Mutating an antibody Fv against a hydrogenase maturation factor

The target is a hydrogenase maturation factor from Sulfolobaceae: MCLSFPARVVQVEDPIAFVDYGNNVIEPVLLNGFEDIKEGDYVVVSYGMIMEKISEEEFREMLKYEEELARVVQDV

The starting Fv, numbered sequentially along its heavy (H:) and light (L:) chains, is: VH: EVQLVQSGAEVKKPGASVKVSCKASGYTFIYDNIHWVRQAPGQGLEWIGYIFLFNGRTTYRRKFQGRVTMTADTSTSTVYMELSSLRSEDTAVYYCAREDFRRGYKRSLYYWGQGTLVTVSS VL: DVQVTQSPSSLSASVGDRVTITCRSSQSLLSSYGSNRLSWYLHKPGKAPQLLIYEASKRASGVPDRFSGSGSGTDFTLTISSLQPEDFATYYCQQGEDKPFTFGQGTKVEIK

In silico complex, binder last:
């Protein structure tokens, strides 16, 4: 099962992007051959690497979905 | 806690080379950058360049291009800076410093070595 | 290259004085991520530089409350609200927006 996470690019040091998943915890991921990733870009991360570049709107929609999913899985 | 420990003072003649080491003790995060900064007597701080520990990629300030080489040995957590064709103007204290993105010190140098005095005199 | 220029180059002050140092950048240091990439350092002879302020206004770990930073874009200020004996040193601003990183020429704070 592939889990995909929206993130914002904070810094790029080829071949690594340092990304923020919206919680101010910065993590290294692989650029995965993307040559046009820059600071401030929004991306989707899977398997520790960038899978696609997305819009700010898409990023915010994906964060809303993750928050809704977290609320559904509350007890136990 | 992270400490950066540099090699000892050096006295060199013009035309020689010097190689300064910078060893990280404690935890070293290979996704960080190690920068080199110097201060000549009576002068301010001057950035020389940096090395990305992950793959050894370097960026040097233009005035040092061709004279400076930075390398890293991740197995010993040690970075080296070599400066060749030394002149009297290269007399300075040389510092290594760590850019640590994880602690919020992005594009800032929080961890500094103690400095290495390099004296170039005939 | 991005240039940063400090003012004044030196000043004389007494313990307890309020000290203000300015730094002006040749280009905006406000990143597309929304951070001002300007840092302030304290440097004493025989010691390594010490990071005081990062991202223009954030105090580094262990830095006393008397140090504060402000400004955005091209104009930045370091303020020492009440100068202490250990604060007599040279202060540097540093831009980190673009490579090469560059430092201001320094501001020497001396005892009056």

Every structure and every effect on binding described here is a computational prediction, not a measurement.

1. Problem: With the starting Fv as the reference, what does mutating H:phenylalanine 52 to arginine do? Solution: The design comes out far behind in the prediction. H:Phe52 rests against the target's Glu13 and Ile16 (target residues carry no prefix), whereas the mutant cannot be placed reliably. A nearby glutamate makes arginine tempting, but the ring's packing probably matters more.

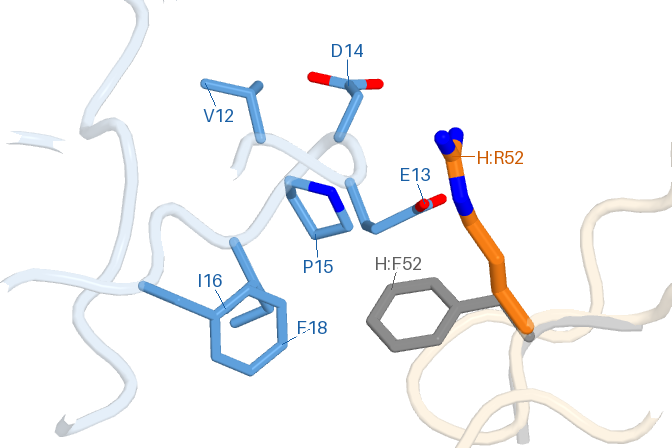
H:phenylalanine 52 to arginine, overlaid on the reference pose, with the old side chain gray, the new one orange and target residues, including Glu13 and Ile16, blue. These views use one predicted model apiece and draw its polar contacts as dashes; only those that persist from model to model count as bonds in the text.

2. Problem: How does H:phenylalanine 54 to serine fare? Solution: It falls far behind in the prediction. H:Phe54 covers Pro15 and Ile16, and with serine no dependable binding mode emerges. A small polar side chain presumably leaves this hydrophobic patch uncovered.

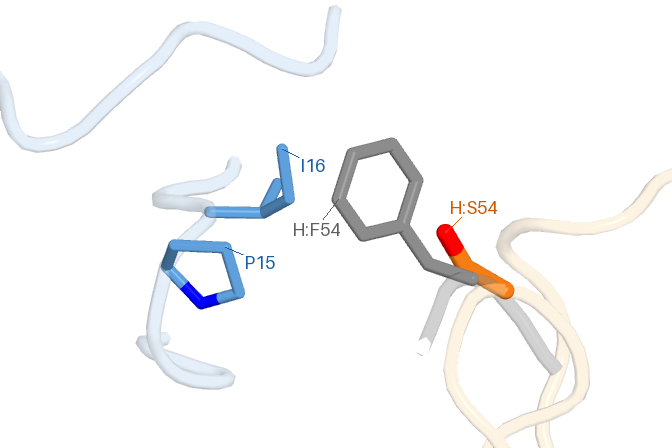
H:phenylalanine 54 to serine, beside Pro15 and Ile16.

3. Problem: What follows from H:tyrosine 31 to leucine? Solution: The prediction puts it behind the reference. H:Tyr31 lies across Ile16, Phe18 and Pro28. Leucine may fit that surface less well, but its placement is too uncertain to show why.

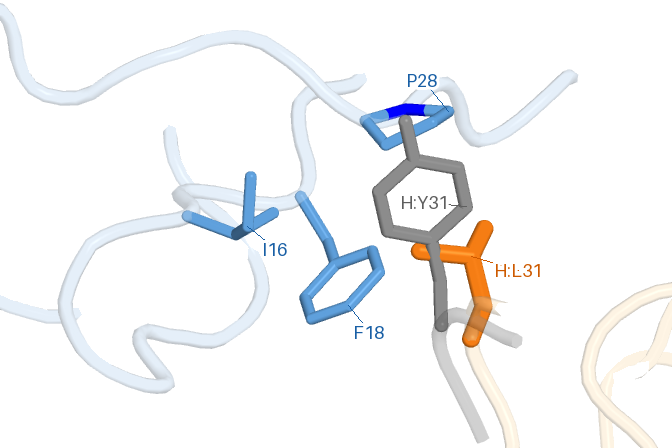
H:tyrosine 31 to leucine, overlaid on the reference pose near Ile16, Phe18 and Pro28.

4. Problem: And H:phenylalanine 29 to tyrosine? Solution: It comes out level, and the reference stays. H:Phe29 has no steady target contact, and tyrosine only grazes Pro28, as befits a peripheral position. Meanwhile, Gln11 trades its hydrogen bond with H:Glu99 for one with H:Arg107.

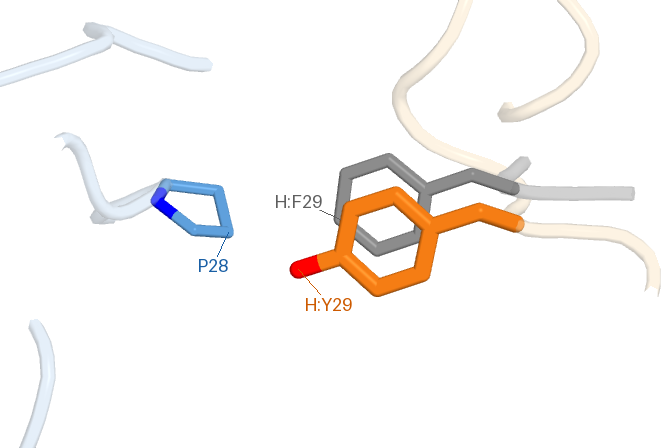
H:phenylalanine 29 to tyrosine, beside Pro28.

5. Problem: Where does H:tyrosine 50 to tryptophan land? Solution: It lands behind in the prediction. H:Tyr50 both touches Glu13 and hydrogen-bonds to it, while the mutant has no trustworthy pose. Losing the hydroxyl, adding bulk, or both could be responsible.

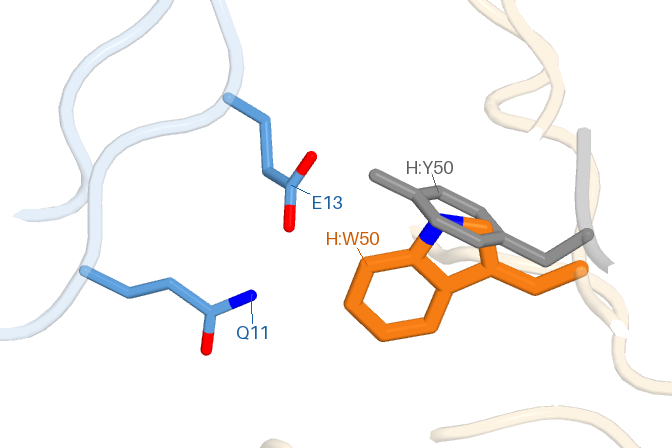
H:tyrosine 50 to tryptophan, near Gln11 and Glu13.

6. Problem: What happens on combining H:phenylalanine 101 to arginine, H:lysine 106 to isoleucine and H:tyrosine 110 to glycine? Solution: This design comes out far ahead in the prediction and becomes the reference. H:Phe101 lies against Phe18 and Ile26; arginine keeps the Phe18 contact, hydrogen-bonds to Gln11 and forms a salt bridge with Glu13. H:Ile106 leans on Gln11 where lysine meets Val10, and position 110 has no steady contact either way. L:Ser31 and L:Tyr33 also gain contacts with Glu39. Arginine's long stem and charged tip plausibly suit this mixed surface, but the three CDR-H3 mutations are judged only together.

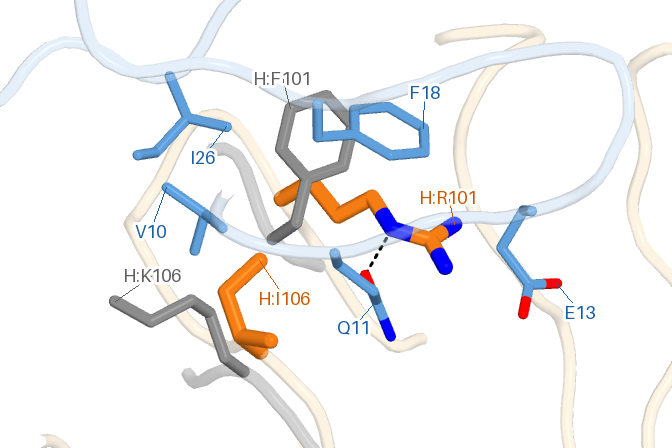
H:phenylalanine 101 to arginine and H:lysine 106 to isoleucine, among Val10, Gln11, Glu13, Phe18 and Ile26.

7. Problem: What does L:tyrosine 33 to tryptophan bring? Solution: In the prediction, it trails the reference. Tryptophan still covers Arg8, Val10 and Glu39 and adds Gly40, but the hydrogen bond to Asp20 and the backbone hydrogen bond to Arg8 disappear, as does L:Ser31's bond to Glu39. Extra surface apparently cannot repay these polar losses.

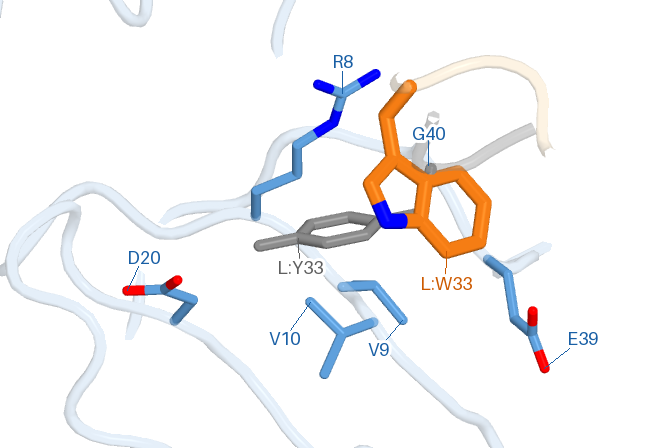
L:tyrosine 33 to tryptophan, with Arg8, Val10, Asp20, Glu39 and Gly40.

8. Problem: How about H:asparagine 55 to lysine? Solution: The design finishes behind. Asparagine only brushes Asp14 and Pro15 here, and lysine settles against Pro15 without forming a salt bridge to Asp14. The cost may lie elsewhere: although H:Arg57 gains packing against Glu13, H:Arg101 loses it, and L:Ser31 and L:Tyr33 let go of Glu39.

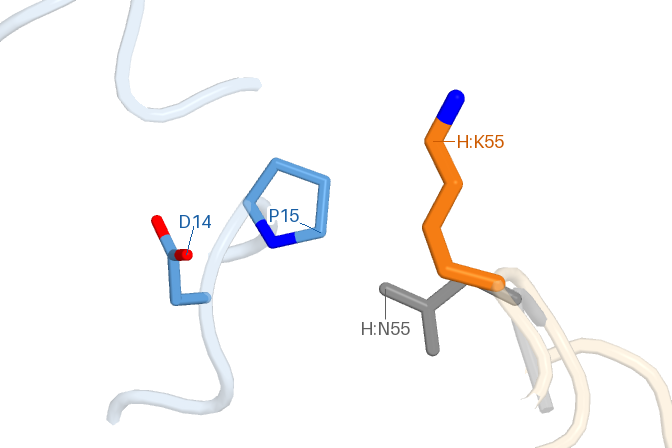
H:asparagine 55 to lysine, beside Asp14 and Pro15.

9. Problem: With CDR-H3 now altered, what does H:phenylalanine 52 to arginine do? Solution: Again it comes out far behind in the prediction. The ring now contacts Phe18 as well as Glu13 and Ile16, and arginine yields no reliable complex. The same result in both backgrounds suggests that this site needs nonpolar packing.

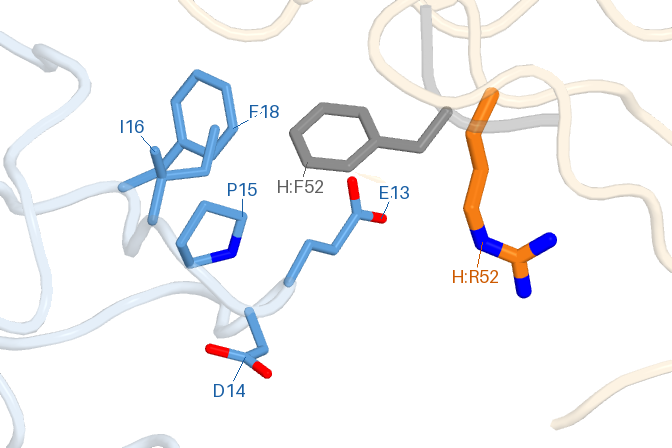
H:phenylalanine 52 to arginine, near Glu13, Ile16 and Phe18.

10. Problem: What comes of reversing a charge, H:arginine 107 to glutamate? Solution: The prediction places it ahead, making it the new reference. A salt bridge with Glu39 gives way to a hydrogen bond with Gln11, leaving like charges close together, so simple electrostatics does not explain the result. Other contacts shift both ways, and new packing of H:Arg101 on Gln11, H:Arg102 on Pro28 and L:Ser32 on Glu39 may outweigh the losses.

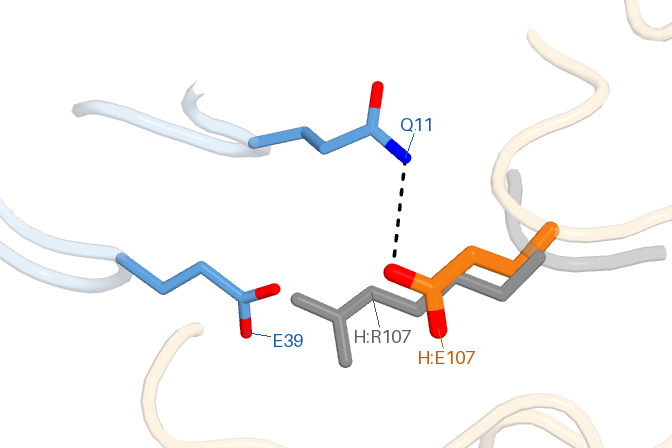
H:arginine 107 to glutamate, with Gln11 and Glu39.

11. Problem: How do H:arginine 101 to serine, L:tyrosine 33 to glutamate and L:arginine 37 to threonine fare together? Solution: They end up far behind in the prediction. No credible pose remains. In the reference, H:Arg101 pairs with Glu13, L:Tyr33 bonds to Asp20, and L:Arg37 holds Glu39 and the Val10 backbone. Removing positive charges and adding a negative one probably suits this acidic surface poorly, though no single mutation can be blamed.

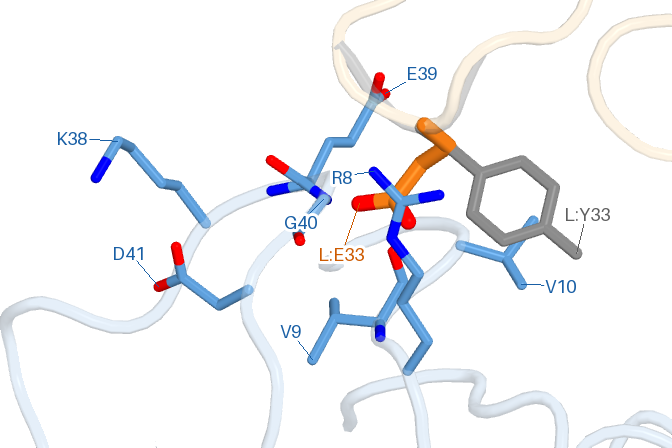
L:tyrosine 33 to glutamate, overlaid on the reference pose near Arg8, Val10 and Glu39.

12. Problem: What about H:arginine 101 to phenylalanine, H:isoleucine 106 to histidine and L:serine 32 to aspartate? Solution: This combination drops far behind the reference. It removes the arginine bonded to Gln11 and Glu13 and the isoleucine against Val10 and Gln11, and puts an acid where serine touches Glu39. Any of these could hurt, and the modelled complex is too uncertain to show new contacts.

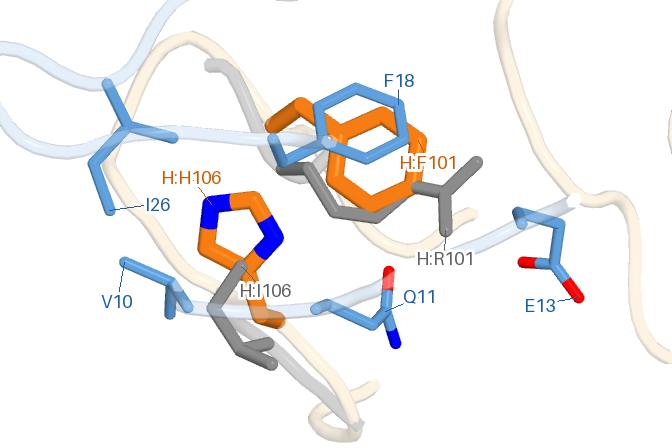
H:arginine 101 to phenylalanine and H:isoleucine 106 to histidine, overlaid on the reference pose near Val10, Gln11, Glu13 and Phe18.

13. Problem: What does H:arginine 101 to tryptophan do on its own? Solution: It comes out behind in the prediction. Tryptophan spreads over Phe18, Ile26, Glu27 and Pro28 but gives up the Gln11 hydrogen bond and the Glu13 salt bridge. This isolated mutation suggests that those polar contacts are worth more than broader packing.

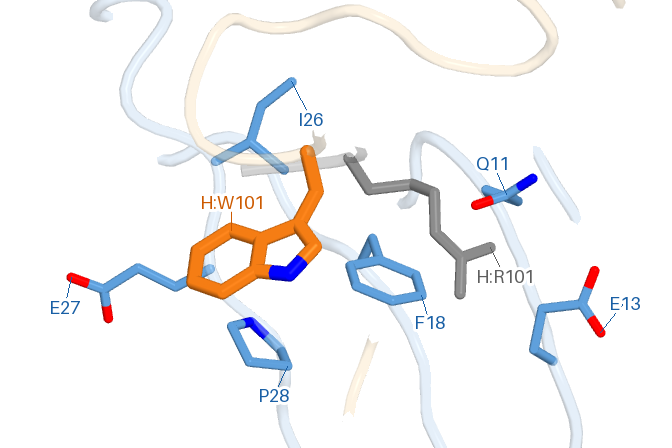
H:arginine 101 to tryptophan, among Gln11, Glu13, Phe18, Ile26 and Pro28.

14. Problem: How does H:tyrosine 31 to valine compare? Solution: The prediction has it about even, so tyrosine stays. Valine keeps Phe18 and Pro28 and loses Ile16, while L:Tyr33 gains packing against Asp20. A ring thus seems dispensable here. The contacts do not explain why leucine trails in design 3, though its background differs.

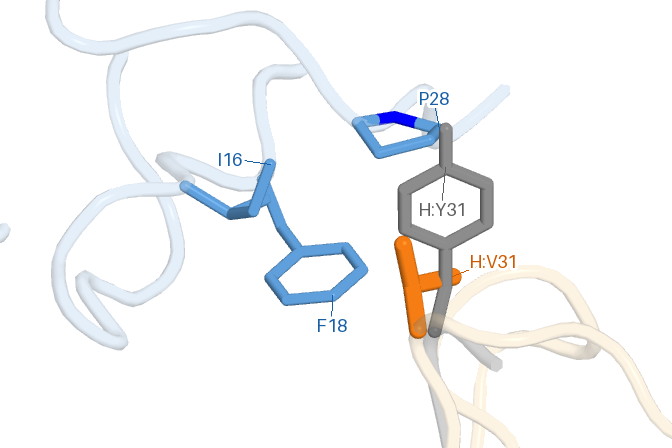
H:tyrosine 31 to valine, beside Ile16, Phe18 and Pro28.

15. Problem: What results from H:asparagine 33 to serine? Solution: The design moves ahead in the prediction and takes over as the reference. Asparagine hydrogen-bonds to Glu13, whereas serine makes no steady target contact. H:Arg102 leaves Pro28, but H:Phe52 regains Phe18, and L:Ser31 and L:Tyr33 regain Glu39. The smaller side chain may let the surrounding interface settle better.

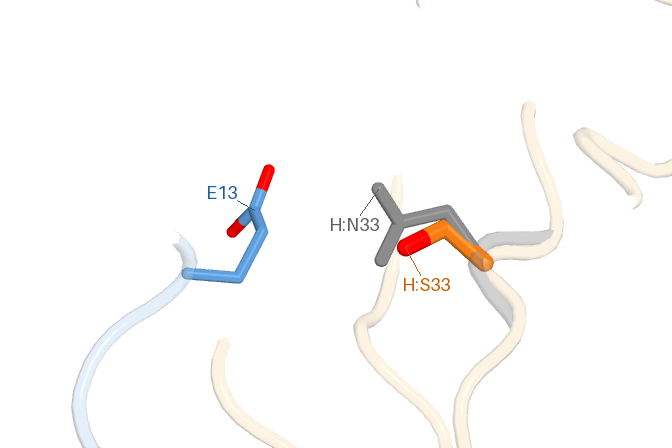
H:asparagine 33 to serine, near Glu13.

16. Problem: Where do H:tyrosine 31 to arginine, H:arginine 57 to histidine and H:arginine 101 to leucine lead? Solution: The prediction leaves them far behind. No convincing pose appears. H:Arg57 only skims Asp14, so likelier causes are a charge at the Ile16, Phe18 and Pro28 patch and the loss of H:Arg101's polar bonds, but the effects cannot be separated.

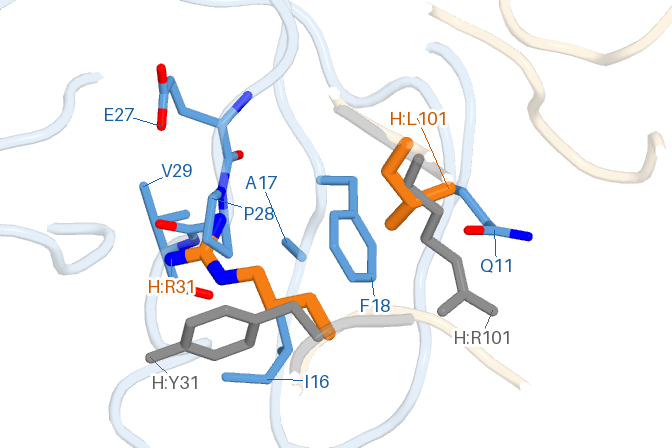
H:tyrosine 31 to arginine and H:arginine 101 to leucine, overlaid on the reference pose near Gln11, Ile16, Phe18 and Pro28.

17. Problem: And H:arginine 102 to threonine? Solution: It roughly ties with the reference and is not kept. Arginine has no lasting target contact here, and threonine scarcely reaches Ile26. L:Ser31 and L:Tyr33 lose their Glu39 contacts, which suggests that these alone are not decisive.

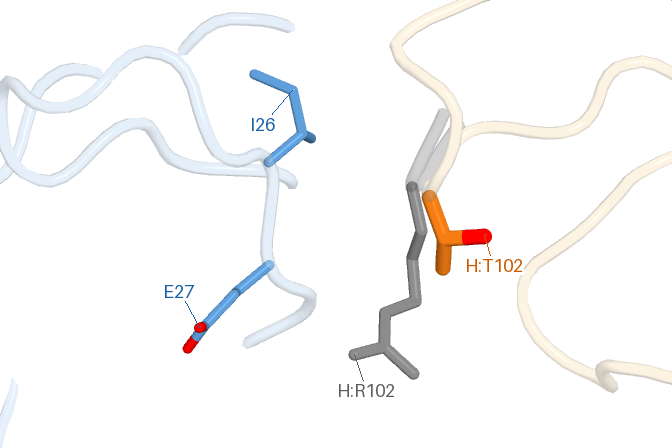
H:arginine 102 to threonine, beside Ile26 and Glu27.

18. Problem: What happens with H:tyrosine 31 to methionine, H:glutamate 107 to histidine and L:serine 31 to histidine? Solution: Together they come out behind in the prediction. Methionine keeps tyrosine's packing partners, H:His107 sits more fully against Gln11, and both histidines hydrogen-bond to Glu39. However, L:Ser32 and L:Tyr33 lose their backbone hydrogen bonds to Arg8, and L:Tyr33 its bond to Asp20. That echoes design 7 and may be the cost, whichever mutation causes it.

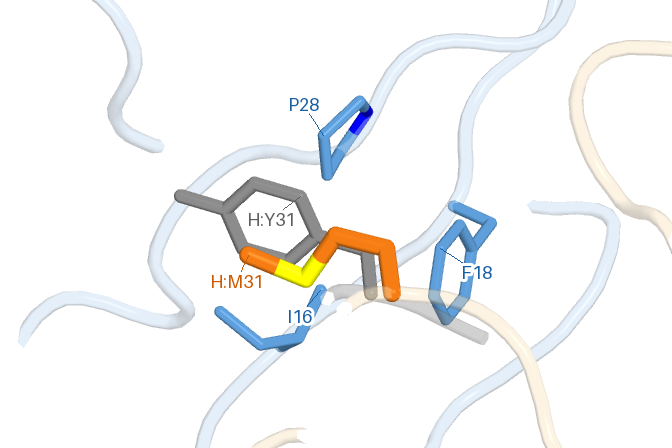
H:tyrosine 31 to methionine, with Ile16, Phe18 and Pro28.

The best design overall is design 15, far ahead of the start in the prediction. It carries H:Ser33, H:Arg101, H:Ile106, H:Glu107 and H:Gly110: VH: EVQLVQSGAEVKKPGASVKVSCKASGYTFIYDSIHWVRQAPGQGLEWIGYIFLFNGRTTYRRKFQGRVTMTADTSTSTVYMELSSLRSEDTAVYYCAREDRRRGYIESLGYWGQGTLVTVSS VL: DVQVTQSPSSLSASVGDRVTITCRSSQSLLSSYGSNRLSWYLHKPGKAPQLLIYEASKRASGVPDRFSGSGSGTDFTLTISSLQPEDFATYYCQQGEDKPFTFGQGTKVEIK

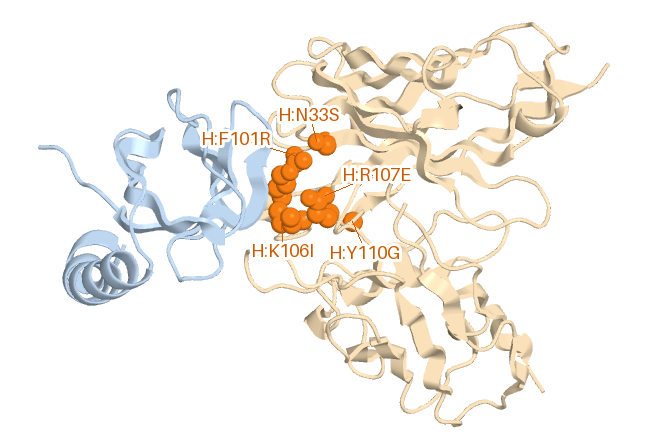
The whole final complex, with the target pale blue, the binder pale orange and side chains that differ from the start as orange spheres.

What, then, does this target want? The predictions favor phenylalanines at H:52 and H:54 over the hydrophobic patch around Ile16, with tyrosine or valine at H:31 against Phe18 and Pro28. Around Gln11 and Glu13, they favor side chains that both pack and form polar bonds, notably H:Tyr50 and H:Arg101. In the light chain, they favor L:Tyr33 bonded to Arg8 and Asp20, with L:Arg37 pairing with Glu39 nearby, although that arginine is never tested alone.

They disfavor arginine at H:52, serine at H:54, and tryptophan in place of the hydrogen-bonding side chains at H:50, H:101 and L:33. Yet not every polar contact needs preserving: H:Ser33 and H:Glu107 each give one up and still improve predicted binding.